# Side-chain changes in a minibinder against DNA-directed RNA polymerase

The target is DNA-directed RNA polymerase from Bacteria candidate phyla, possibly a single domain of it.

Target sequence: MFKQTKSFAKQKIKWVKMPSLVAMQIDSYKWFLDHGLRELFDEMSPVTDYTSKELELYFREFYFDEPKFDELKAKENSLSYEAPLRIKIELVNKKTKKAKEQEIYLGDFPLMTDRGTFIVNGVERVVVSQLMR

Starting minibinder: QSLKEAFKKYLSFIRKILIEIIEKYKDEDIEDFLEFFKSKNNSDEFKEEFNKKMYKYIYKYIPKQ

Modelled complex:
């Protein structure tokens, strides 16, 4: 599409790569994994008893474990392409000041493919933004 | 963002469960509480419930066919 003739001066177009919809979906997903999750875990901490006087539970470091199935196996077996989300919680007794940490499982989180899609029960699905609003 | 909002709803569900468990076992030693919670967290029932809710809240933003 780019013309290499003397027409360049006439058309003074700043060369700008427009992000594709797929690239925008991938970048949004990566931002969520890299930043959004941390923000949410911090917002939800601490979890306390009803009076907030006995126990505090904090969401600390998290990671994604290896997916059980790669994309091909997920499709072949009618499974979802996903990874276990694991997080360290810290439980603090406010009366005794004792604290202890424990890793817990928070469910299997859907993984985005390099095509900007998800595989759900063996079916590859495209994420569609609602543009009408 | 919509994925962030969806996961926030999922975490709110998790938070409600954790509050209920904390309130029920707040008088126990924290080591006994964590041992109980670890055992529950590793159960098939717990994993199935978490994954059911993950699909409910997260896959709402993944359109069908």
């Amino acid at each position: 599409m780019f013309k290499q003739t003397k027409s360049f001066a006439k058309q003074k177009i700043k060369w700008v790569k427009m992000p594709s919809l797929v690239a925008m979906q991938i970048d949004s997903y990566k931002w969520f994994l890299d930043h959004g999750l941390r923000e949410l875990f911090d917002e939800m901490s601490p979890v306390t008893d009803y009076t907030s006087k006995e126990l505090e539970l904090y969401f600390r470091e998290f990671y994604f474990d290896e997916p059980k199935f790669d994309e091909l196996k997920a499709k072949e077996n009618s499974l979802s392409y996903e990874a276990p989300l694991r997080i360290k919680i810290e439980l603090v007794n406010k009366k005794t000041k004792k604290a202890k940490e424990q890793e817990i499982y928070l469910g299997d989180f859907p993984l985005m493919t390099d095509r900007g899609t998800f595989i759900v029960n063996g079916v590859e699905r495209v994420v569609v933004s609602q543009l009408m609003r | 963002q919509s994925l962030k909002e969806a996961f926030k709803k999922y975490l709110s569900f998790i938070r409600k469960i954790l509050i209920e468990i904390i309130e029920k076992y707040k008088d126990e030693d924290i080591e006994d509480f964590l041992e109980f919670f670890k055992s529950k967290n590793n159960s098939d029932e717990f994993k199935e419930e978490f994954n059911k809710k993950m699909y409910k809240y997260i896959y709402k933003y993944i359109p069908k066919q």

All structures here are modeled, and the effects on binding are computed estimates that no experiment has tested.

Step 1. The binder changes are Lys4Arg + Leu34Val + Ile58Phe. Lys4, in helix 1, lies against target Trp31, Phe32 and Leu40 and pairs with Glu39; Leu34, in helix 2, meets target Leu91, Lys100 and Gln102; Ile58, in helix 3, rests on target Pro110. Predicted binding is weaker, so the starting design remains the parent sequence. Arg4 switches to target Glu43 and leaves Trp31, Val34 falls short of target Leu91, and Phe58 adds target Phe118. The lost nonpolar packing may outweigh the gain.

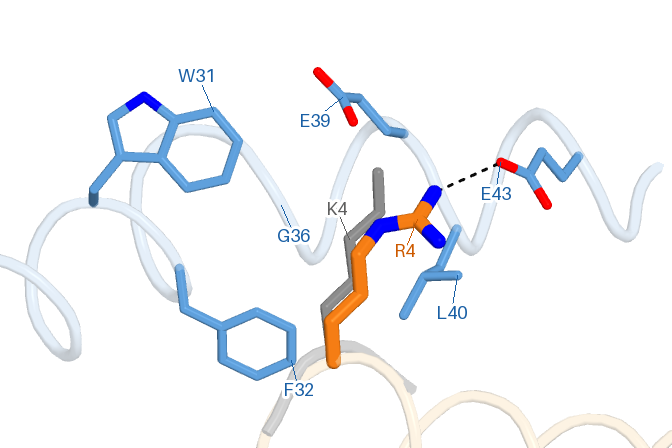
Lys4Arg near target Trp31, Glu39 and Glu43, with the old side chain gray, the new one orange and target residues blue. In every panel, a dashed line is a polar contact in that particular model; the text counts only contacts that most of the models share.

Step 2. Next comes Leu3Ala + Lys8Arg + Lys38Met. Leu3 sits among target Tyr29, Phe32 and Phe109, Lys8 runs along target Leu40 and Met44 while pairing with Glu43, and Lys38 touches target Gln102. This variant underperforms in silico. Ala3 keeps only target Phe32, Arg8 retains the salt bridge but loses target Met44, and Met38 keeps its predecessor's partner. Thinner packing at the start of helix 1 is the likely cost.

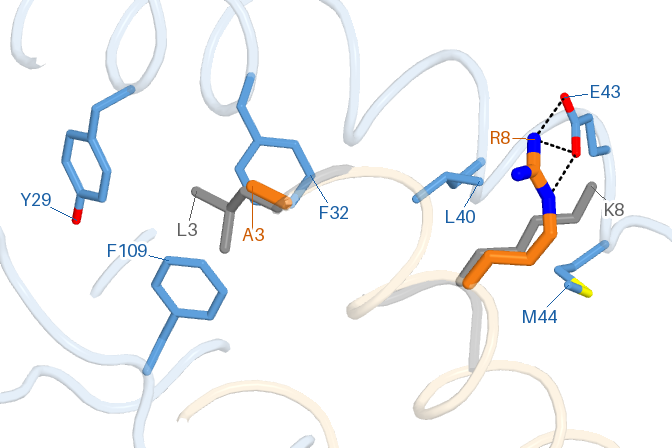
Lys8Arg and Leu3Ala with target Tyr29, Phe32, Glu43, Met44 and Phe109.

Step 3. In Ile30Pro + Phe33Ile + Pro63Leu, the first two residues share target Leu91, with Ile30 also reaching target Asn93, Lys98 and Ala99. Pro63 lies on target Val126 through Val128. The result is a better predicted binder and becomes the parent sequence. Pro30 and Ile33 both keep target Leu91, while Leu63 moves to target Val120 and Arg125. Proline is often comfortable at the start of a helix, as here, and leucine may seat the end of helix 3 better, but their contributions cannot be separated.

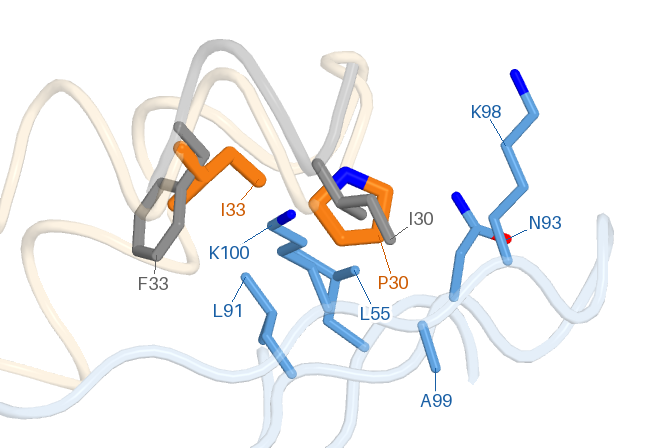
Ile30Pro and Phe33Ile beside target Leu91, Asn93 and Lys98.

Step 4. The parent sequence receives Phe7Ile + Phe37Glu + Leu63Val. Phe7 fills a target pocket lined by Phe32, Leu37, Leu40, Phe41, Leu85 and Phe109; Phe37 covers target Ile89 and Ile104; Leu63 meets target Val120 and Arg125. Predicted binding is much weaker. Ile7 reaches only target Phe32 and Phe109, Glu37 just grazes target Ile104, and Val63 loses target Arg125. An underfilled pocket and a carboxylate facing nonpolar strand residues probably both hurt.

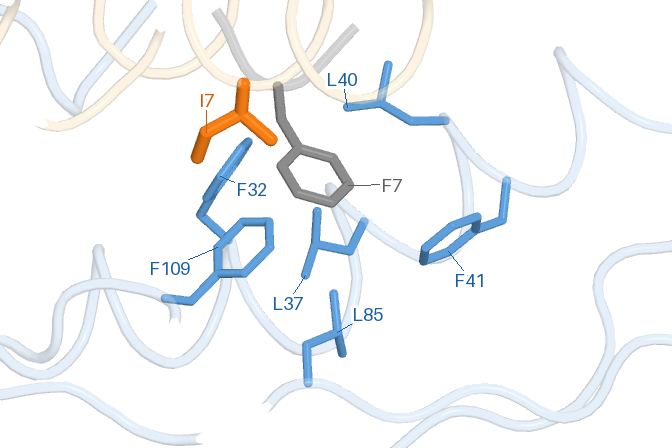
Phe7Ile among target Phe32, Leu37, Leu40, Phe41, Leu85 and Phe109.

Step 5. This step is Lys4Arg + Asn41Thr + Tyr59Leu. Lys4 now pairs with both Glu39 and Glu43 of the target. Asn41 lies against target Ile104 and hydrogen-bonds to the Tyr105 backbone, while Tyr59 bonds to target Glu82 and covers Pro110 and Val120. The design is expected to be a weaker binder. Arg4 loses target Glu39, Thr41 scarcely reaches the strand, and Leu59 keeps only target Pro110. Each change gives up a polar interaction, which plausibly explains the decline.

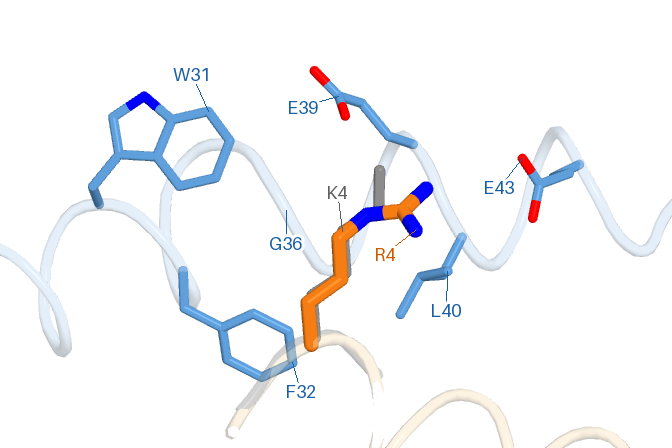
Lys4Arg with target Phe32, Glu39, Leu40 and Glu43.

Step 6. The changes are Leu11Phe + Ile22Val + Glu31Ile. Leu11 contacts target Leu40, Phe41 and Met44; Ile22 spans target Val47, Asp49, Leu55, Leu57 and Leu91; Glu31 touches target Lys100. In silico, the variant underperforms by a wide margin. Phe11 extends to target Leu37 and Leu85 while binder Phe7 loses target Phe41, suggesting that the rings compete for one pocket. Val22 withdraws from target Val47, Leu57 and Leu91, which may add to the cost, and Ile31 stays on target Lys100.

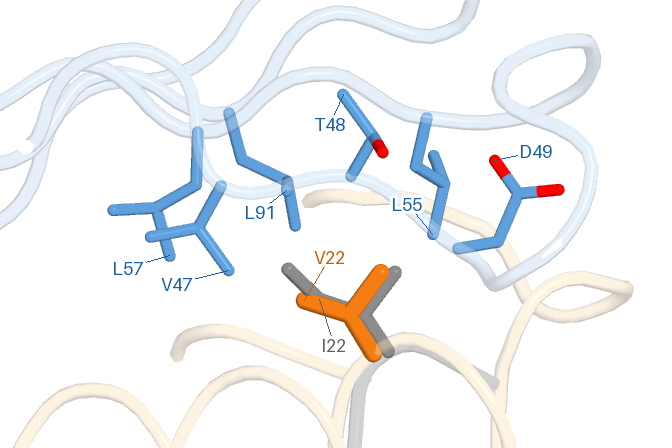
Ile22Val with target Val47, Asp49, Leu55, Leu57 and Leu91.

Step 7. Here we have Ser12Glu + Glu23Asn + Phe37Ile. Ser12 only brushes target Met44, Glu23 bonds to the target Tyr50 backbone close to the acidic Asp49, and Phe37 covers target Ile89 and Ile104. Predicted binding is stronger, and all three changes enter the parent sequence. Glu12 rests on target Met44, Asn23 preserves the backbone hydrogen bond, and Ile37 keeps target Ile89. Relief of charge repulsion at position 23 is an attractive explanation, though it is not tested alone. The gain comes despite binder Ile22 leaving target Leu55, Leu57 and Leu91.

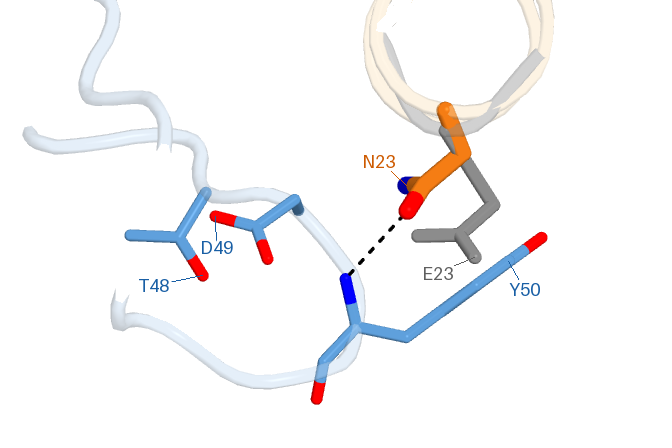
Glu23Asn beside target Thr48, Asp49 and Tyr50.

Step 8. Asn41Thr + Ile58Phe + Ile62Tyr alters Asn41 on target Ile104 and Tyr105, Ile58 on target Phe109 and Pro110, and Ile62 on target Pro110 and Phe118. It gives a poorer predicted binder. Thr41 keeps the backbone hydrogen bond without the packing, Phe58 trades target Phe109 for Phe118, and Tyr62 makes main-chain bonds to target Val128 and Ser129. Meanwhile binder Phe7 loses target Phe41 and Leu85, so the new contacts may come at the pocket's expense.

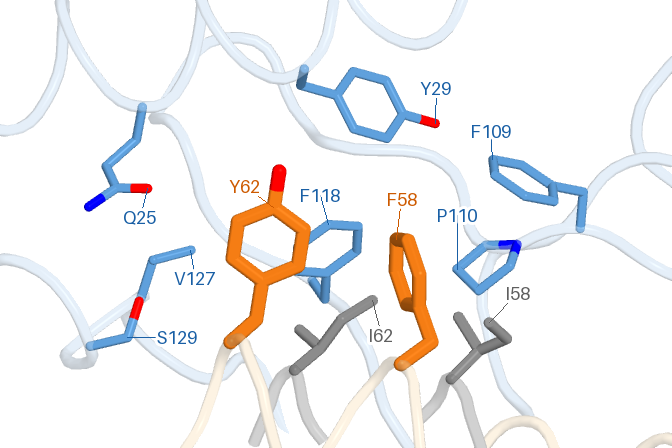
Ile62Tyr and Ile58Phe with target Phe109, Pro110, Phe118, Val127 and Ser129.

Step 9. The next set is Lys4Arg + Ile19Ala + Lys52Glu. Lys4 touches target Trp31 and bridges Glu39 and Glu43, Ile19 lies on target Val47 and Tyr50, and Lys52 has no consistent partner. Predicted binding is essentially unchanged, and the parent sequence is kept. Arg4 gives up target Trp31 and Glu39, Ala19 hardly reaches target Val47, and Glu52 remains unengaged. The lost contacts appear dispensable, or are offset as binder Ile14 finds target Phe59 and binder Ile22 regains target Leu55. Arginine alone therefore need not explain steps 1 and 5.

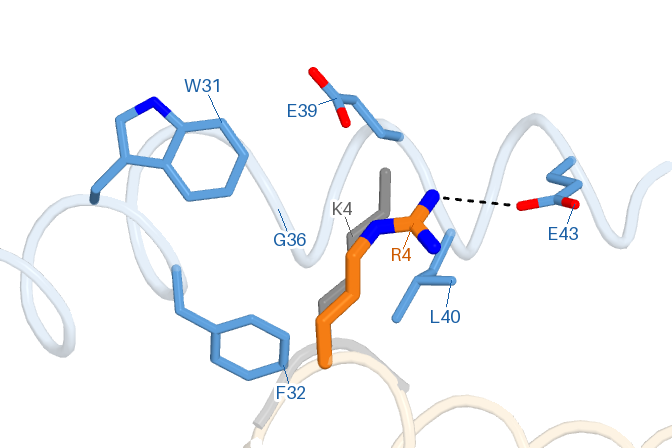
Lys4Arg alongside target Trp31, Phe32, Glu39 and Glu43.

Step 10. Now take Leu34Lys + Tyr61Gln + Leu63Thr. Leu34 lies across target Ile89, Leu91 and Lys100 through Gln102, Tyr61 skims target Gln130, and Leu63 contacts target Val120 and Arg125. This is a far poorer predicted binder. Lys34 and Gln61 form new hydrogen bonds, but Lys34 abandons target Ile89 and Leu91, and Thr63 leaves target Val120. Those bonds, which must compete with water, probably cannot repay the lost hydrophobic burial.

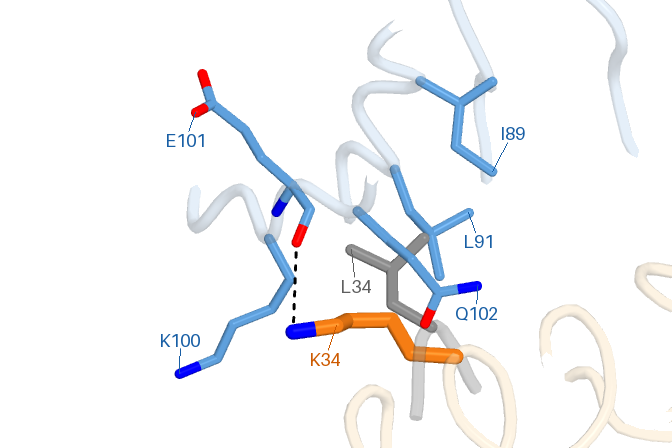
Leu34Lys with target Ile89, Leu91, Lys100, Glu101 and Gln102.

Step 11. The changes are Tyr10His + Tyr59Leu + Ile62Tyr. Tyr10 leans on target Leu106 and bonds to its backbone; Tyr59 touches target Ser80, Pro110 and Val120 and bonds to Glu82; Ile62 sits on target Pro110 and Phe118. The variant underperforms in silico. His10 retains only the hydrogen bond, and Leu59, lacking a hydroxyl, loses target Glu82. Tyr62 spreads onto target Tyr29, Met112 and Val127, apparently without making up for the tyrosines removed.

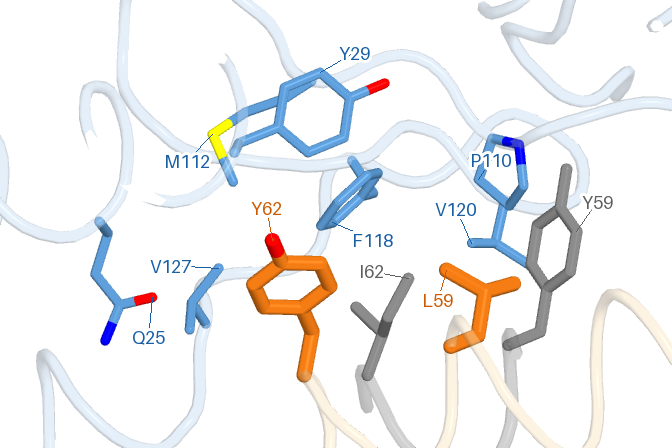
Ile62Tyr and Tyr59Leu with target Tyr29, Pro110, Met112, Phe118 and Val120.

Step 12. Phe7Tyr + Lys8Pro + Ile14Asp falls entirely within helix 1, where Phe7 occupies its pocket, Lys8 meets target Leu40, Glu43 and Met44, and Ile14 touches target Leu106. The design is expected to be a much weaker binder. It shifts on the target, with Tyr7 touching only target Leu40 and neither Pro8 nor Asp14 holding a stable contact. A hydroxyl in an oily pocket, a proline within a helix and a charge against leucine could each be responsible.

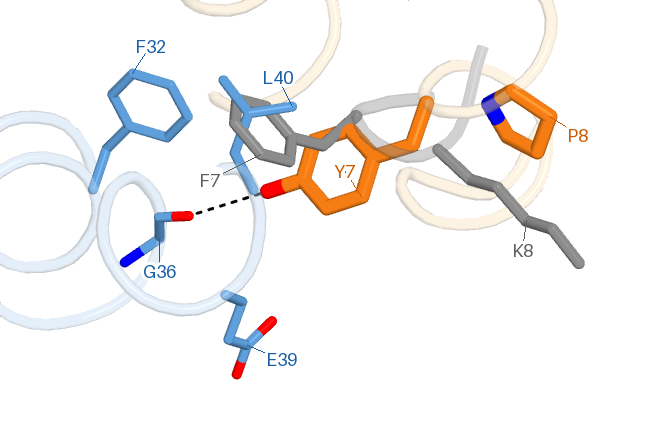
Phe7Tyr and Lys8Pro near target Phe32, Glu39 and Leu40, with the old binder superposed on the new pose.

Step 13. Tyr10His + Asn41Thr + Tyr59Leu replaces residues that combine packing with hydrogen bonds, to the target's Leu106 backbone, Tyr105 backbone and Glu82 respectively. Predicted binding is weaker. His10 disengages, Thr41 keeps only its hydrogen bond, and Leu59 touches just target Pro110. The smaller side chains seem unable to do both jobs, and binder Phe7 also loses part of its pocket.

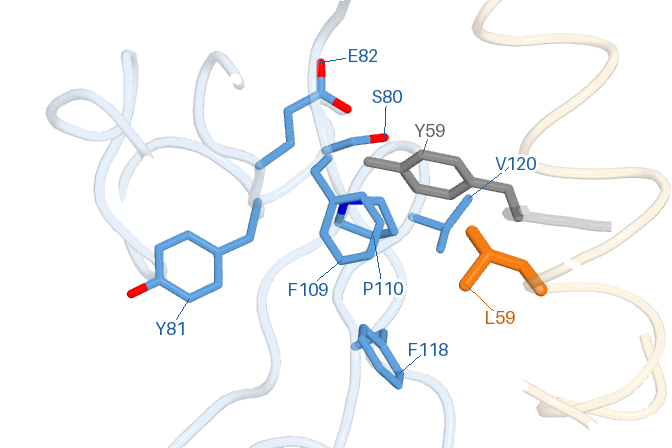
Tyr59Leu with target Ser80, Glu82, Pro110 and Val120.

Step 14. With Lys8Val + Leu18Ile + Gln65Trp, the residues replaced are Lys8 on target Leu40, Glu43 and Met44, Leu18 on target Leu57 and Phe59, and the terminal Gln65 on target Val128. A poorer predicted binder results. Val8 keeps only target Leu40, Ile18 holds its partners and adds target Val47, and Trp65 moves to target Arg125. Losing the reach and charge of Lys8 is the most evident candidate cause.

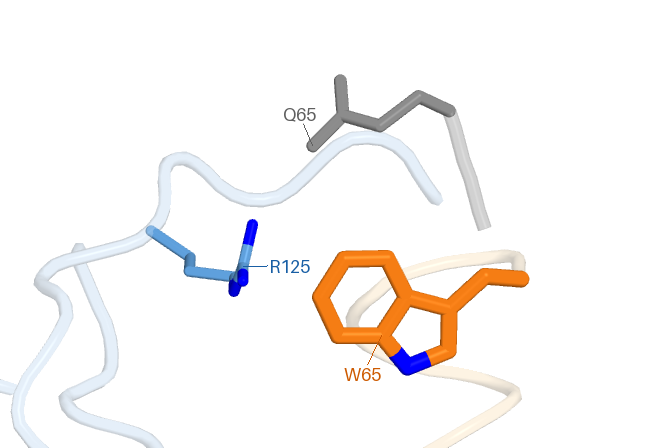
Gln65Trp beside target Arg125, with the old binder overlaid on the new pose.

Step 15. This step makes Leu11Phe + Leu18Lys + Asn23Ser. Leu11 lies on target Leu40, Phe41 and Met44, Leu18 on target Leu57 and Phe59, and Asn23 on target Asp49 and Tyr50. Predicted binding is far weaker. Ser23 preserves its contacts, but Lys18 loses target Phe59 and brings a charge to a nonpolar surface. Phe11 reaches target Leu37 as binder Phe7 loses target Leu37, Leu40 and Phe41, echoing the crowding suspected in step 6.

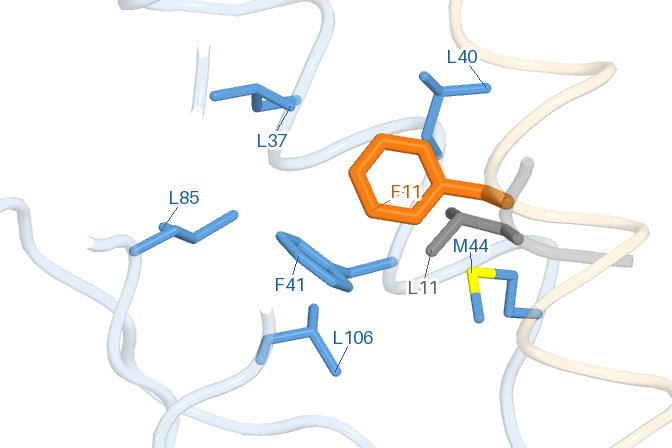
Leu11Phe among target Leu37, Leu40, Phe41 and Met44.

Step 16. Phe7Asn + Ile33Thr + Met54Lys changes the pocket residue Phe7, Ile33 on target Leu91, and Met54 along target Gly107 through Phe109. The variant underperforms heavily in silico. Asn7 touches only target Phe32, while Thr33 stays on target Leu91. Lys54 exchanges its packing for a salt bridge to target Glu82 and a bond to the Asp108 backbone. The vacated pocket probably dominates, as every variant replacing Phe7 fares similarly.

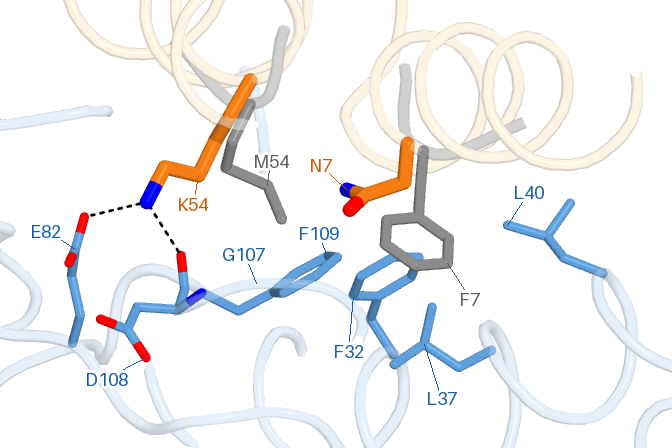
Phe7Asn and Met54Lys with target Phe32, Leu37, Glu82, Asp108 and Phe109.

Step 17. The changes are Lys8Glu + Asn41Gln + Tyr59Leu. Lys8 pairs with target Glu43 and touches Leu40 and Met44, Asn41 engages target Ile104 and Tyr105, and Tyr59 bonds to target Glu82 beside Pro110 and Val120. This design is expected to be a weaker binder. Gln41 reproduces the asparagine's contacts, but Glu8 leaves target Met44 and faces the like charge of Glu43, while Leu59 loses target Ser80 and Glu82. Repulsion and the missing hydrogen bond are the likely costs.

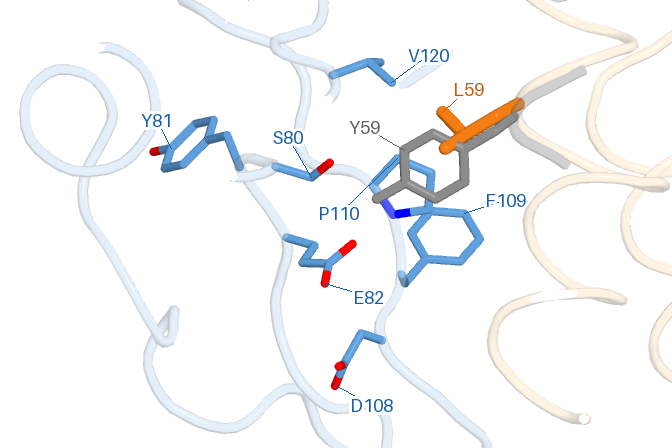
Tyr59Leu near target Ser80, Tyr81, Glu82, Pro110 and Val120.

The best predicted binder overall is the parent sequence from step 7, which carries Ser12Glu + Glu23Asn + Ile30Pro + Phe33Ile + Phe37Ile + Pro63Leu. It outperforms the starting design in silico, and its interface is modeled with confidence.

Final sequence: QSLKEAFKKYLEFIRKILIEIINKYKDEDPEDILEFIKSKNNSDEFKEEFNKKMYKYIYKYILKQ

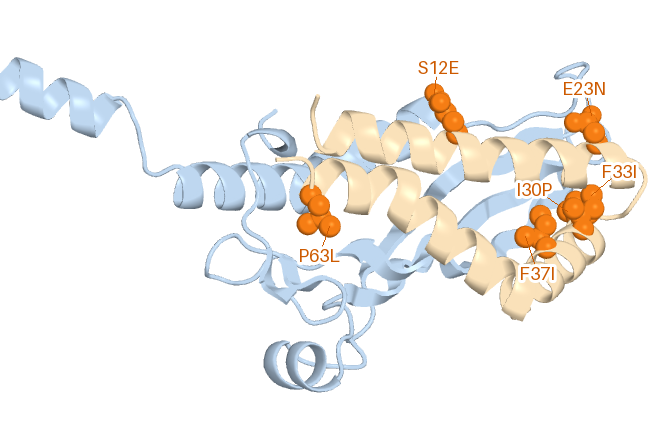
The final complex, with the target pale blue, the binder pale orange and side chains that differ from the start as orange spheres.

Because the changes always come in groups, preferences at single positions are inferences. Above all, the predictions favor a well-fitted hydrophobic face on helix 1: Phe7 in the target pocket around Phe32, Phe41 and Phe109, leucine rather than a competing ring at 11, and leucines at 3 and 18. On the other helices they favor nonpolar side chains at binder positions 34 and 37 over target Ile89, Met54 and Ile58 by target Phe109, Ile62 on target Phe118, and Leu63 on target Val120.

Around that core, the predictions favor residues that pack and make a polar interaction together: Lys8 with target Met44 and Glu43, Tyr10 with target Leu106, Asn41 with target Tyr105, Tyr59 with target Pro110 and Glu82, and a neutral Asn23 with target Tyr50. They argue against acids facing target Glu43 or Asp49, proline inside helix 1, and any trade of buried hydrophobic contact for extra hydrogen bonds or salt bridges.